Student: The target is an IS21-like transposase C-terminal domain-containing protein from Actinomycetota: MTVAEHFALEAQMLQPLPVEAFDSARSMQCRVDSKSRVCVRQSFYSVPIRYAGRRMQVRLGAEAVEVLDGSRAVAVHPRAAHKHMQILVLDHYLEILARKPGALPNATALARARASGAFSEVHDRFWTTARERLGDREGTNALIEVLLAQRQLPAAAVIAGMTAAMSVHSVDPAVVAIEARKHLETDAVIIPIGEHLARFDRPAPSLDRYDSLLEAQ

The starting design is a 70-residue minibinder: SLEELLEEALEIRIEYMDLAEKLIFKYILKAFEDEEEDEEYEKEFDEKMGYVEEQLDYYANLIKKYRAMQ

In silico complex, binder last:
Amino acid sequence: MTVAEHFALEAQMLQPLPVEAFDSARSMQCRVDSKSRVCVRQSFYSVPIRYAGRRMQVRLGAEAVEVLDGSRAVAVHPRAAHKHMQILVLDHYLEILARKPGALPNATALARARASGAFSEVHDRFWTTARERLGDREGTNALIEVLLAQRQLPAAAVIAGMTAAMSVHSVDPAVVAIEARKHLETDAVIIPIGEHLARFDRPAPSLDRYDSLLEAQ
Amino acid sequence: SLEELLEEALEIRIEYMDLAEKLIFKYILKAFEDEEEDEEYEKEFDEKMGYVEEQLDYYANLIKKYRAMQ
């Protein structure tokens, strides 16, 4: 047996069995409620807003809850440690919050994001500064646009972008995105030149219609 | 003609997608204002979205059928 054959055998033996594939994880069908949540074992888990009102397949595993659209997981959550918990992800609500930014300050998903650290002190400073400069509605819209940018840019880069924008007295989400991309280039991984010269003005995220199934055809 | 049938089915499905969006905004915006569970309100949402979901599924299958016939 060659050294290469020995390493290949060891690598194969060290790979975990696909436990999740053979796991008897409970599969069930749940309807997404008017708060964009599924209820599993008396706890709630958020789903992206475009799925509200839909009947979705849910996989309840030992460590995680997955909500599926066909074979594709559209939400993955850690399994709630207790009954009556709400496991909400702020990103799931951004489109609806963009249309009613006054709902953001009291949103349960925001409180969860603060507790988890996903909504950082830098986010709060940016939001406070934005409201002072633009008023409550437009300042909150600016924050929501920054949070939407985190769908395409790493959160650490967006946080650095907010810091940089504020250092030049800007709360413009476009400036935040530009500075976030500059941060990625400064942290120097090999960067595909064409992609970083692409336009930063991607279409604003919108509520997806239920038409996603037709688009996949 | 088949193209006219396909175009009509696509338009109708778009109308139901727009209705779904309006229903989502109407009900979810109220739910963000109210923290209490409202079983009657949730049942109303569920029934309306269930109907829209059935229509969307029907027209998705019809569109798929028409495209296969081309």
């Amino acid at each position: 047996m060659t050294v290469a054959e020995h390493f290949a055998l060891e690598a194969q033996m060290l790979q975990p069995l696909p436990v999740e594939a053979f796991d008897s994880a409970r599969s069930m069908q749940c309807r997404v409620d008017s708060k964009s949540r599924v209820c599993v074992r008396q706890s709630f888990y958020s789903v992206p807003i475009r799925y509200a009102g839909r009947r979705m397949q849910v996989r309840l595993g030992a460590e995680a809850v997955e909500v599926l659209d066909g074979s594709r997981a559209v939400a993955v959550h850690p399994r709630a440690a207790h009954k009556h918990m709400q496991i909400l992800v702020l990103d799931h609500y951004l489109e609806i919050l963009a249309r009613k930014p006054g709902a953001l300050p009291n949103a349960t998903a925001l409180a969860r994001a603060r507790a988890s650290g996903a909504f950082s002190e830098v986010h709060d400073r940016f939001w406070t500064t934005a409201r002072e400069r633009l008023g409550d509605r437009e300042g909150t819209n600016a924050l929501i646009e920054v949070l939407l940018a985190q769908r395409q840019l790493p959160a650490a880069a967006v946080i650095a972008g907010m810091t940089a924008a504020m250092s030049v007295h800007s709360v413009d989400p476009a400036v935040v995105a530009i500075e976030a991309r500059k941060h990625l280039e400064t942290d120097a991984v090999i960067i595909p030149i064409g992609e970083h010269l692409a336009r930063f003005d991607r279409p604003a995220p919108s509520l997806d219609r239920y038409d996603s199934l037709l688009e996949a055809q | 003609s088949l193209e006219e049938l396909l175009e009509e089915a696509l338009e109708i499905r778009i109308e139901y997608m727009d209705l779904a969006e309006k229903l989502i905004f109407k009900y979810i915006l109220k739910a963000f204002e109210d923290e209490e569970e409202d079983e009657e309100y949730e049942k109303e949402f569920d029934e309306k979205m269930g109907y829209v979901e059935e229509q969307l599924d029907y027209y998705a299958n019809l569109i798929k059928k028409y495209r296969a016939m081309q």

How does it sit?

Tutor: All structures and binding outcomes here are computed, not measured. The binder has two helices joined by a loop. On the first, Phe25, Ile28, Leu29 and Phe32 gather around target Ile96. On the second, Phe45 rests against target Asp33, Ser34, Ala52 and Gly53. Acidic binder residues pair with nearby target arginines and lysines. Each trial alters the template, the best design so far.

Student: After R13V/F25A, does predicted binding go down?

Tutor: Yes, it goes down. Binder Arg13 has no steady partner, whereas Phe25 lies against target Ile96 and Arg99. Losing that ring plausibly costs nonpolar contact, but the substitutions come together and the variant cannot be placed reliably.

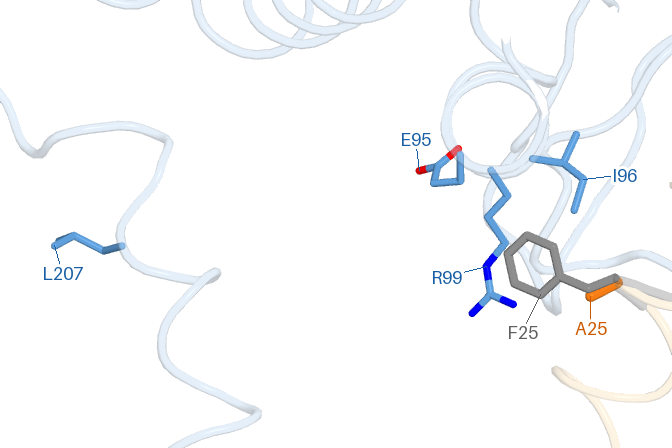
F25A near target Glu95, Ile96, Arg99 and Leu207, with the old side chain gray, the new orange and target residues blue. Here and below, any dashes link polar atoms that lie close in one sampled model; the text counts only contacts that most of the models share.

Student: True or false: Y27H/L29Y would favor binding.

Tutor: False; it is predicted to disfavor binding. Binder Tyr27 only grazes target Ser34, while Leu29 meets target Ile96 and Lys100. A bulkier tyrosine may fit poorly there, though no dependable pose confirms it.

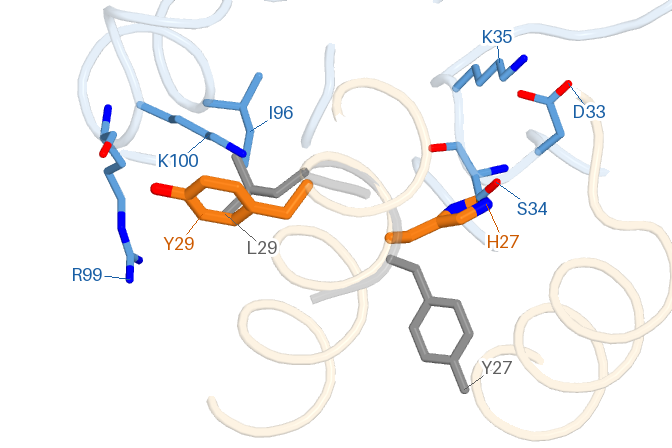
Y27H/L29Y laid onto the template's pose, near target Asp33, Ser34, Lys35, Ile96, Arg99 and Lys100.

Student: Which direction does binding move with E35D/E42D?

Tutor: Nowhere; the prediction stays about flat. Both acids shorten but keep their charge. Loop position 35 still brushes target Lys35. On the second helix, Asp42 keeps a hydrogen bond to target Ser34, losing the one to its backbone but also escaping the like-charged target Asp33. The pose shifts, and these effects may cancel.

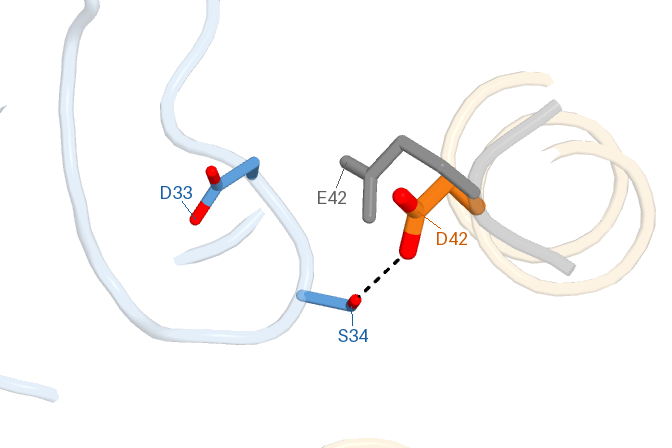
E42D beside target Asp33 and Ser34.

Student: Where does M17L/E35I stand relative to the template?

Tutor: Behind it in predicted binding, so the starting design stays. Binder Met17, on the first helix, has no steady contact, and Glu35 hardly reaches target Lys35. The variant's placement is uncertain, and these contacts don't explain the loss.

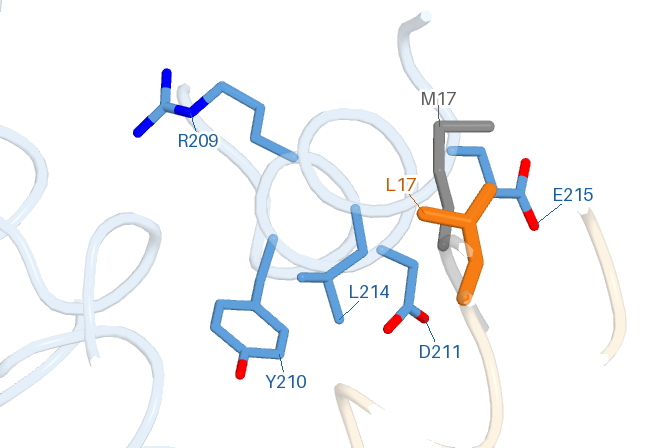
M17L near target Arg209, Tyr210, Asp211, Leu214 and Glu215.

Student: Would F25D/E53Y hurt the binder's grip?

Tutor: No, it is predicted to improve it, and this becomes the template. Binder Asp25 trades ring packing for a salt bridge to target Arg99. On the second helix, Tyr53 gives up glutamate's bridge to target Arg31, but lies on target Gly53 and Arg54 and hydrogen-bonds to the backbone of Ala52. The pose shifts, and this trial alone cannot divide the credit.

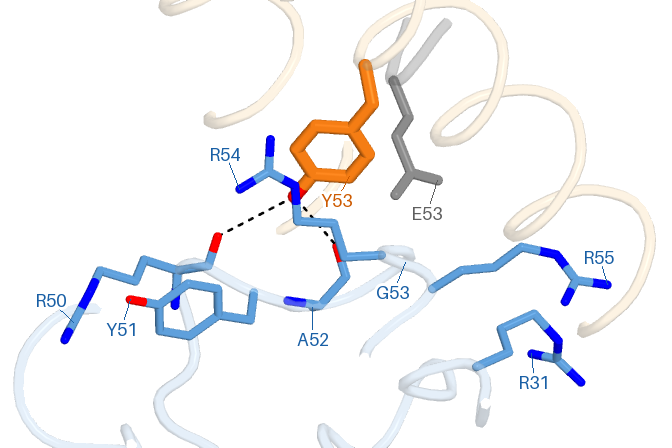
E53Y among target Arg31 and Arg50 through Arg55.

Student: Does predicted binding fall after R13F/K64E?

Tutor: No, it rises instead, and both substitutions carry forward. Neither position had a steady partner. Now binder Phe13 nestles against target Tyr210, Leu213 and Leu214, a nonpolar patch suited to a ring. Glu64, on the second helix, pairs with target Arg209 and touches Leu213. Binder Ile14 and Met17 also join this extended interface.

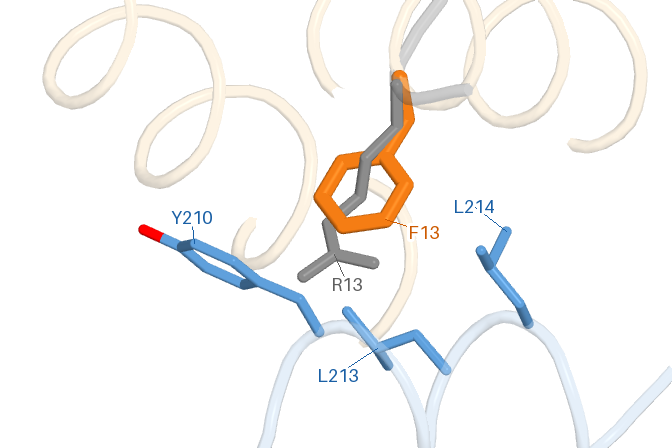
R13F, with the old binder laid onto the new pose, beside target Tyr210, Leu213 and Leu214.

Student: True or false: R67Y would favor binding over the template.

Tutor: False; it strongly disfavors binding in the prediction. Arg67, near the binder's end, hydrogen-bonds to the backbone of target Leu213. Tyrosine probably cannot reproduce that long, flexible donor's reach, although the variant has no trustworthy pose to inspect.

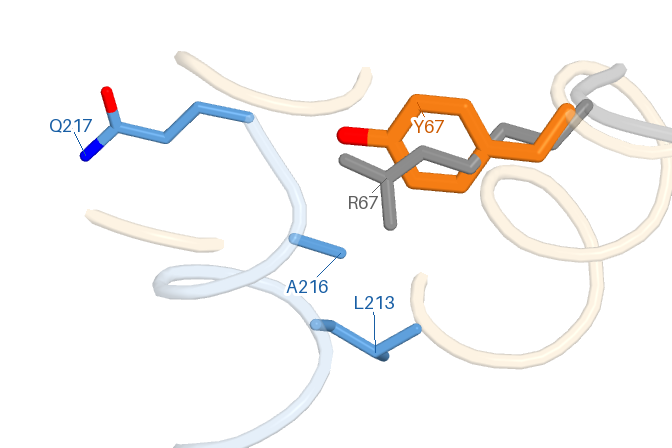
R67Y laid onto the template's pose, near target Leu213, Ala216 and Gln217.

Student: Which way does binding move with E21Y/D46E?

Tutor: Sharply downward, as modelled. In the template, binder Glu21 forms a salt bridge with target Arg99, and binder Asp46 with target Arg31. Tyrosine removes one charge and glutamate moves the other outward. Either could matter, and the new contacts are unresolved.

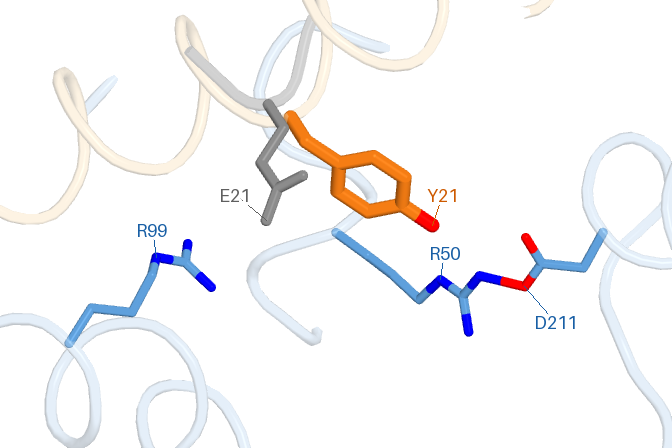
E21Y laid onto the template's pose, near target Arg50, Arg99 and Asp211.

Student: Where does D25F stand against the template?

Tutor: Ahead in predicted binding, so the restored phenylalanine stays. It exchanges the salt bridge to target Arg99 for packing against target Ile49, Glu95, Ile96 and Arg99, and binder Leu29 regains target Ile96. Covering this surface apparently beats pairing a charge, which suggests that E53Y drove the earlier joint gain.

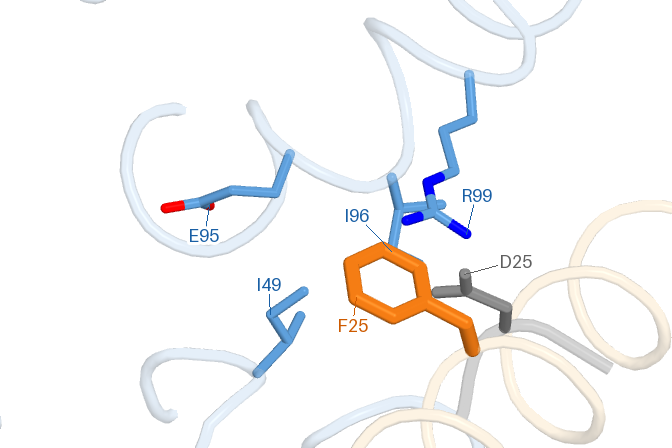
D25F beside target Ile49, Glu95, Ile96 and Arg99.

Student: Would F32L/D34S loosen the grip?

Tutor: Yes, predicted binding weakens greatly. Binder Phe32 sits among target Tyr93, Ile96, Leu97 and Ala103, while loop residue Asp34 just skims target Lys35. Leucine may underfill that hydrophobic site, but no reliable structure separates the two effects.

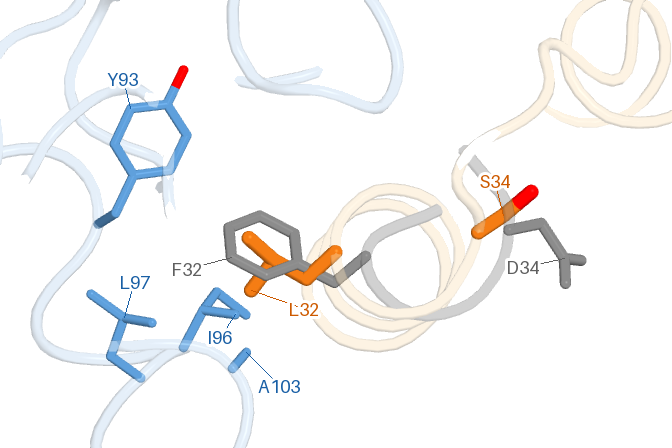
F32L/D34S laid onto the template's pose, near target Tyr93, Ile96, Leu97 and Ala103.

Student: After I14M/F32L/D34Q, does predicted binding drop?

Tutor: Yes, steeply, again without a settled pose. This also replaces binder Ile14, which contacts target Leu214. F32L is common to both losses, making the missing ring the likeliest cause, though it is not isolated.

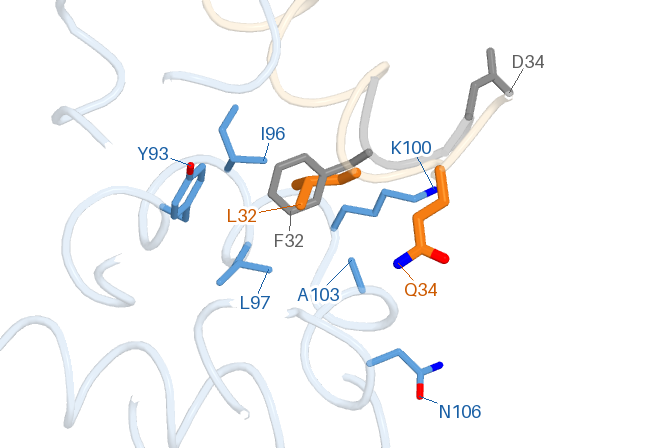
F32L/D34Q laid onto the template's pose, near target Tyr93, Ile96, Leu97, Lys100, Ala103 and Asn106.

Student: True or false: A20K/I28V/D34S would favor binding.

Tutor: True, by prediction, and all three enter the template. The binder's smaller Val28 keeps target Ile49 and Ile96 and adds target Ser34. Binder Ser34 and Glu36 gain backbone hydrogen bonds to target Lys35, perhaps seating the loop better. Binder position 20, previously unengaged, grazes target Arg50 and Tyr210. No single substitution earns the credit, but tolerance of D34S here casts more suspicion on F32L.

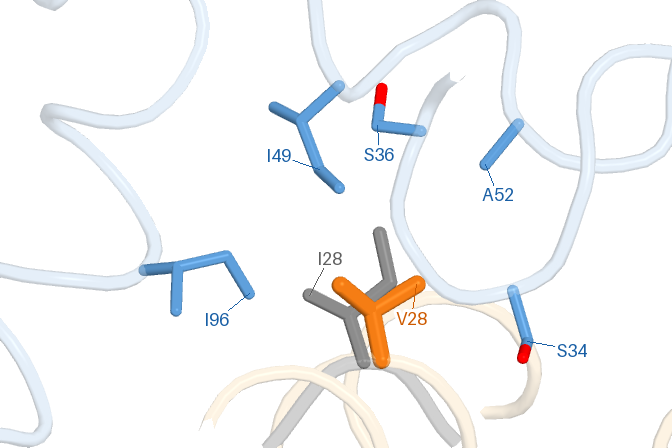
I28V among target Ser34, Ser36, Ile49, Ala52 and Ile96.

Student: Which direction does binding take with F13Y/Y53Q?

Tutor: Far downward, in the prediction. Binder Tyr13 loses phenylalanine's hold on target Tyr210, Leu213 and Leu214, possibly because its hydroxyl is costly to bury. Binder Gln53 loses tyrosine's packing and hydrogen bond, merely brushing target Arg54. The pose shifts, and binder Ile14, Met17 and Leu56 also lose contacts. Either substitution could be responsible.

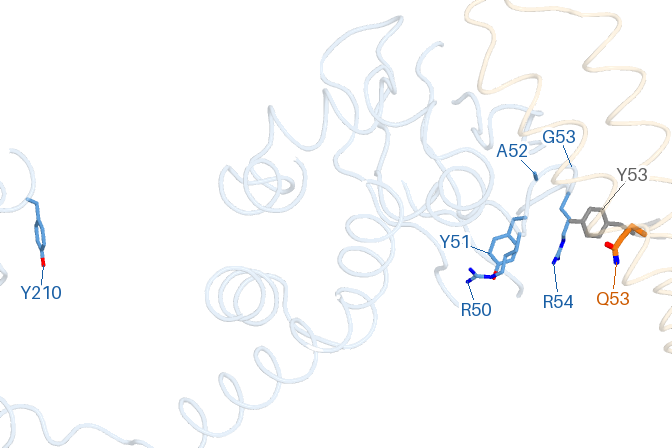
Y53Q near target Arg50 through Arg54 and Tyr210.

Student: Where does A60G/E64D stand?

Tutor: About level in predicted binding, so the template stays. Binder Gly60 swaps alanine's packing on target Tyr210 for a backbone hydrogen bond. The shorter Asp64 leaves target Arg209 and Leu213 and also bonds to Tyr210, while binder Asp57 loses its bridge to target Arg209. The new bonds may offset those losses.

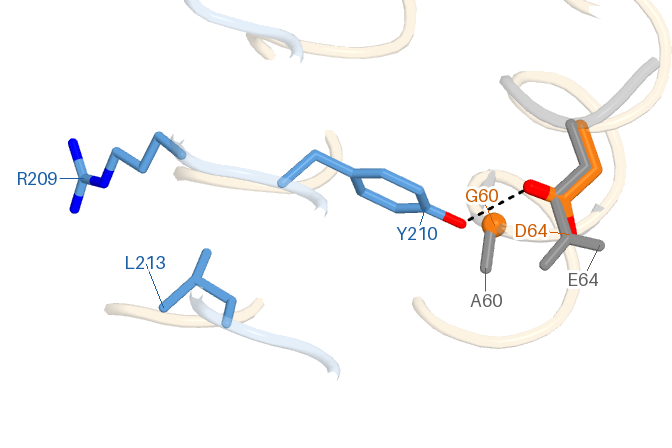
A60G/E64D beside target Arg209, Tyr210 and Leu213.

Student: Would D46Y hurt the grip?

Tutor: No, binding is expected to hold steady, and the template is unchanged. Binder positions 46 and 42 both lose salt bridges to target Arg31, but Tyr46 lies against target Arg31 and Asp33 and makes a backbone hydrogen bond to that arginine, which may compensate.

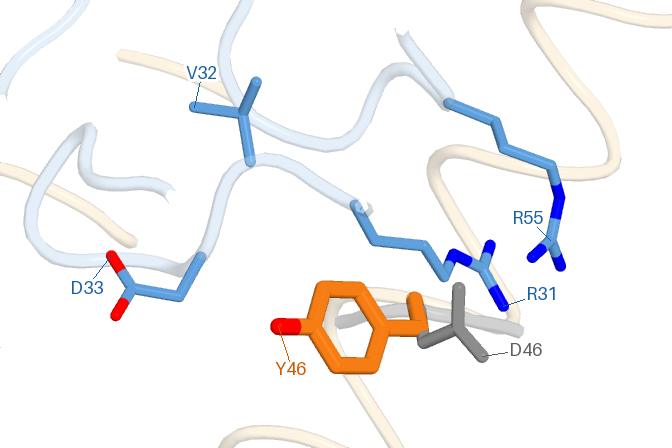
D46Y near target Arg31, Val32, Asp33 and Arg55.

Student: Which design ranks best overall?

Tutor: The one carrying R13F/A20K/I28V/D34S/E53Y/K64E, predicted to bind far better than the start, with a confidently modelled interface: SLEELLEEALEIFIEYMDLKEKLIFKYVLKAFESEEEDEEYEKEFDEKMGYVYEQLDYYANLIEKYRAMQ

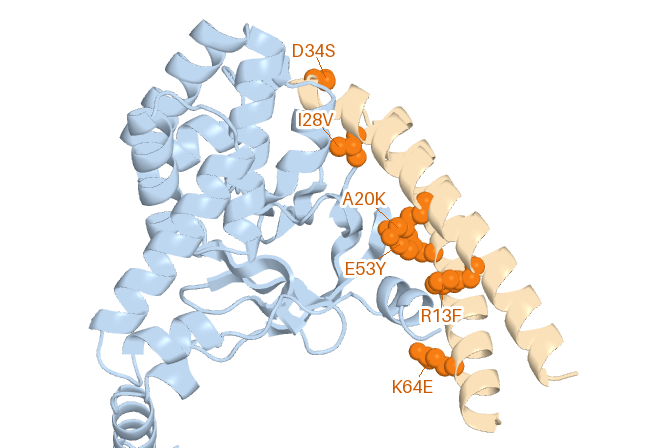
The final complex, with the target pale blue, the binder pale orange and side chains that differ from the start as orange spheres.

Student: What does this target want from a binder?

Tutor: The predictions favor aromatic side chains on three surfaces: binder Phe25 and Phe32 around target Ile96, supported by the aliphatic Val28 and Leu29; binder Phe45 and Tyr53 over target Ala52 and Gly53; and binder Phe13 against target Tyr210, Leu213 and Leu214.

Around these, they favor binder Arg67 bonding to the target backbone, a loop that hydrogen-bonds to target Lys35, and acids facing basic target residues, although the salt bridges from binder positions 46 and 64 appear exchangeable for other contacts.

They disfavor aspartate at binder position 25 and tyrosine at 67. Shrinking binder Phe32, adding a hydroxyl to Phe13, and replacing Tyr53 or Glu21 also look risky, though that evidence comes only from combined substitutions.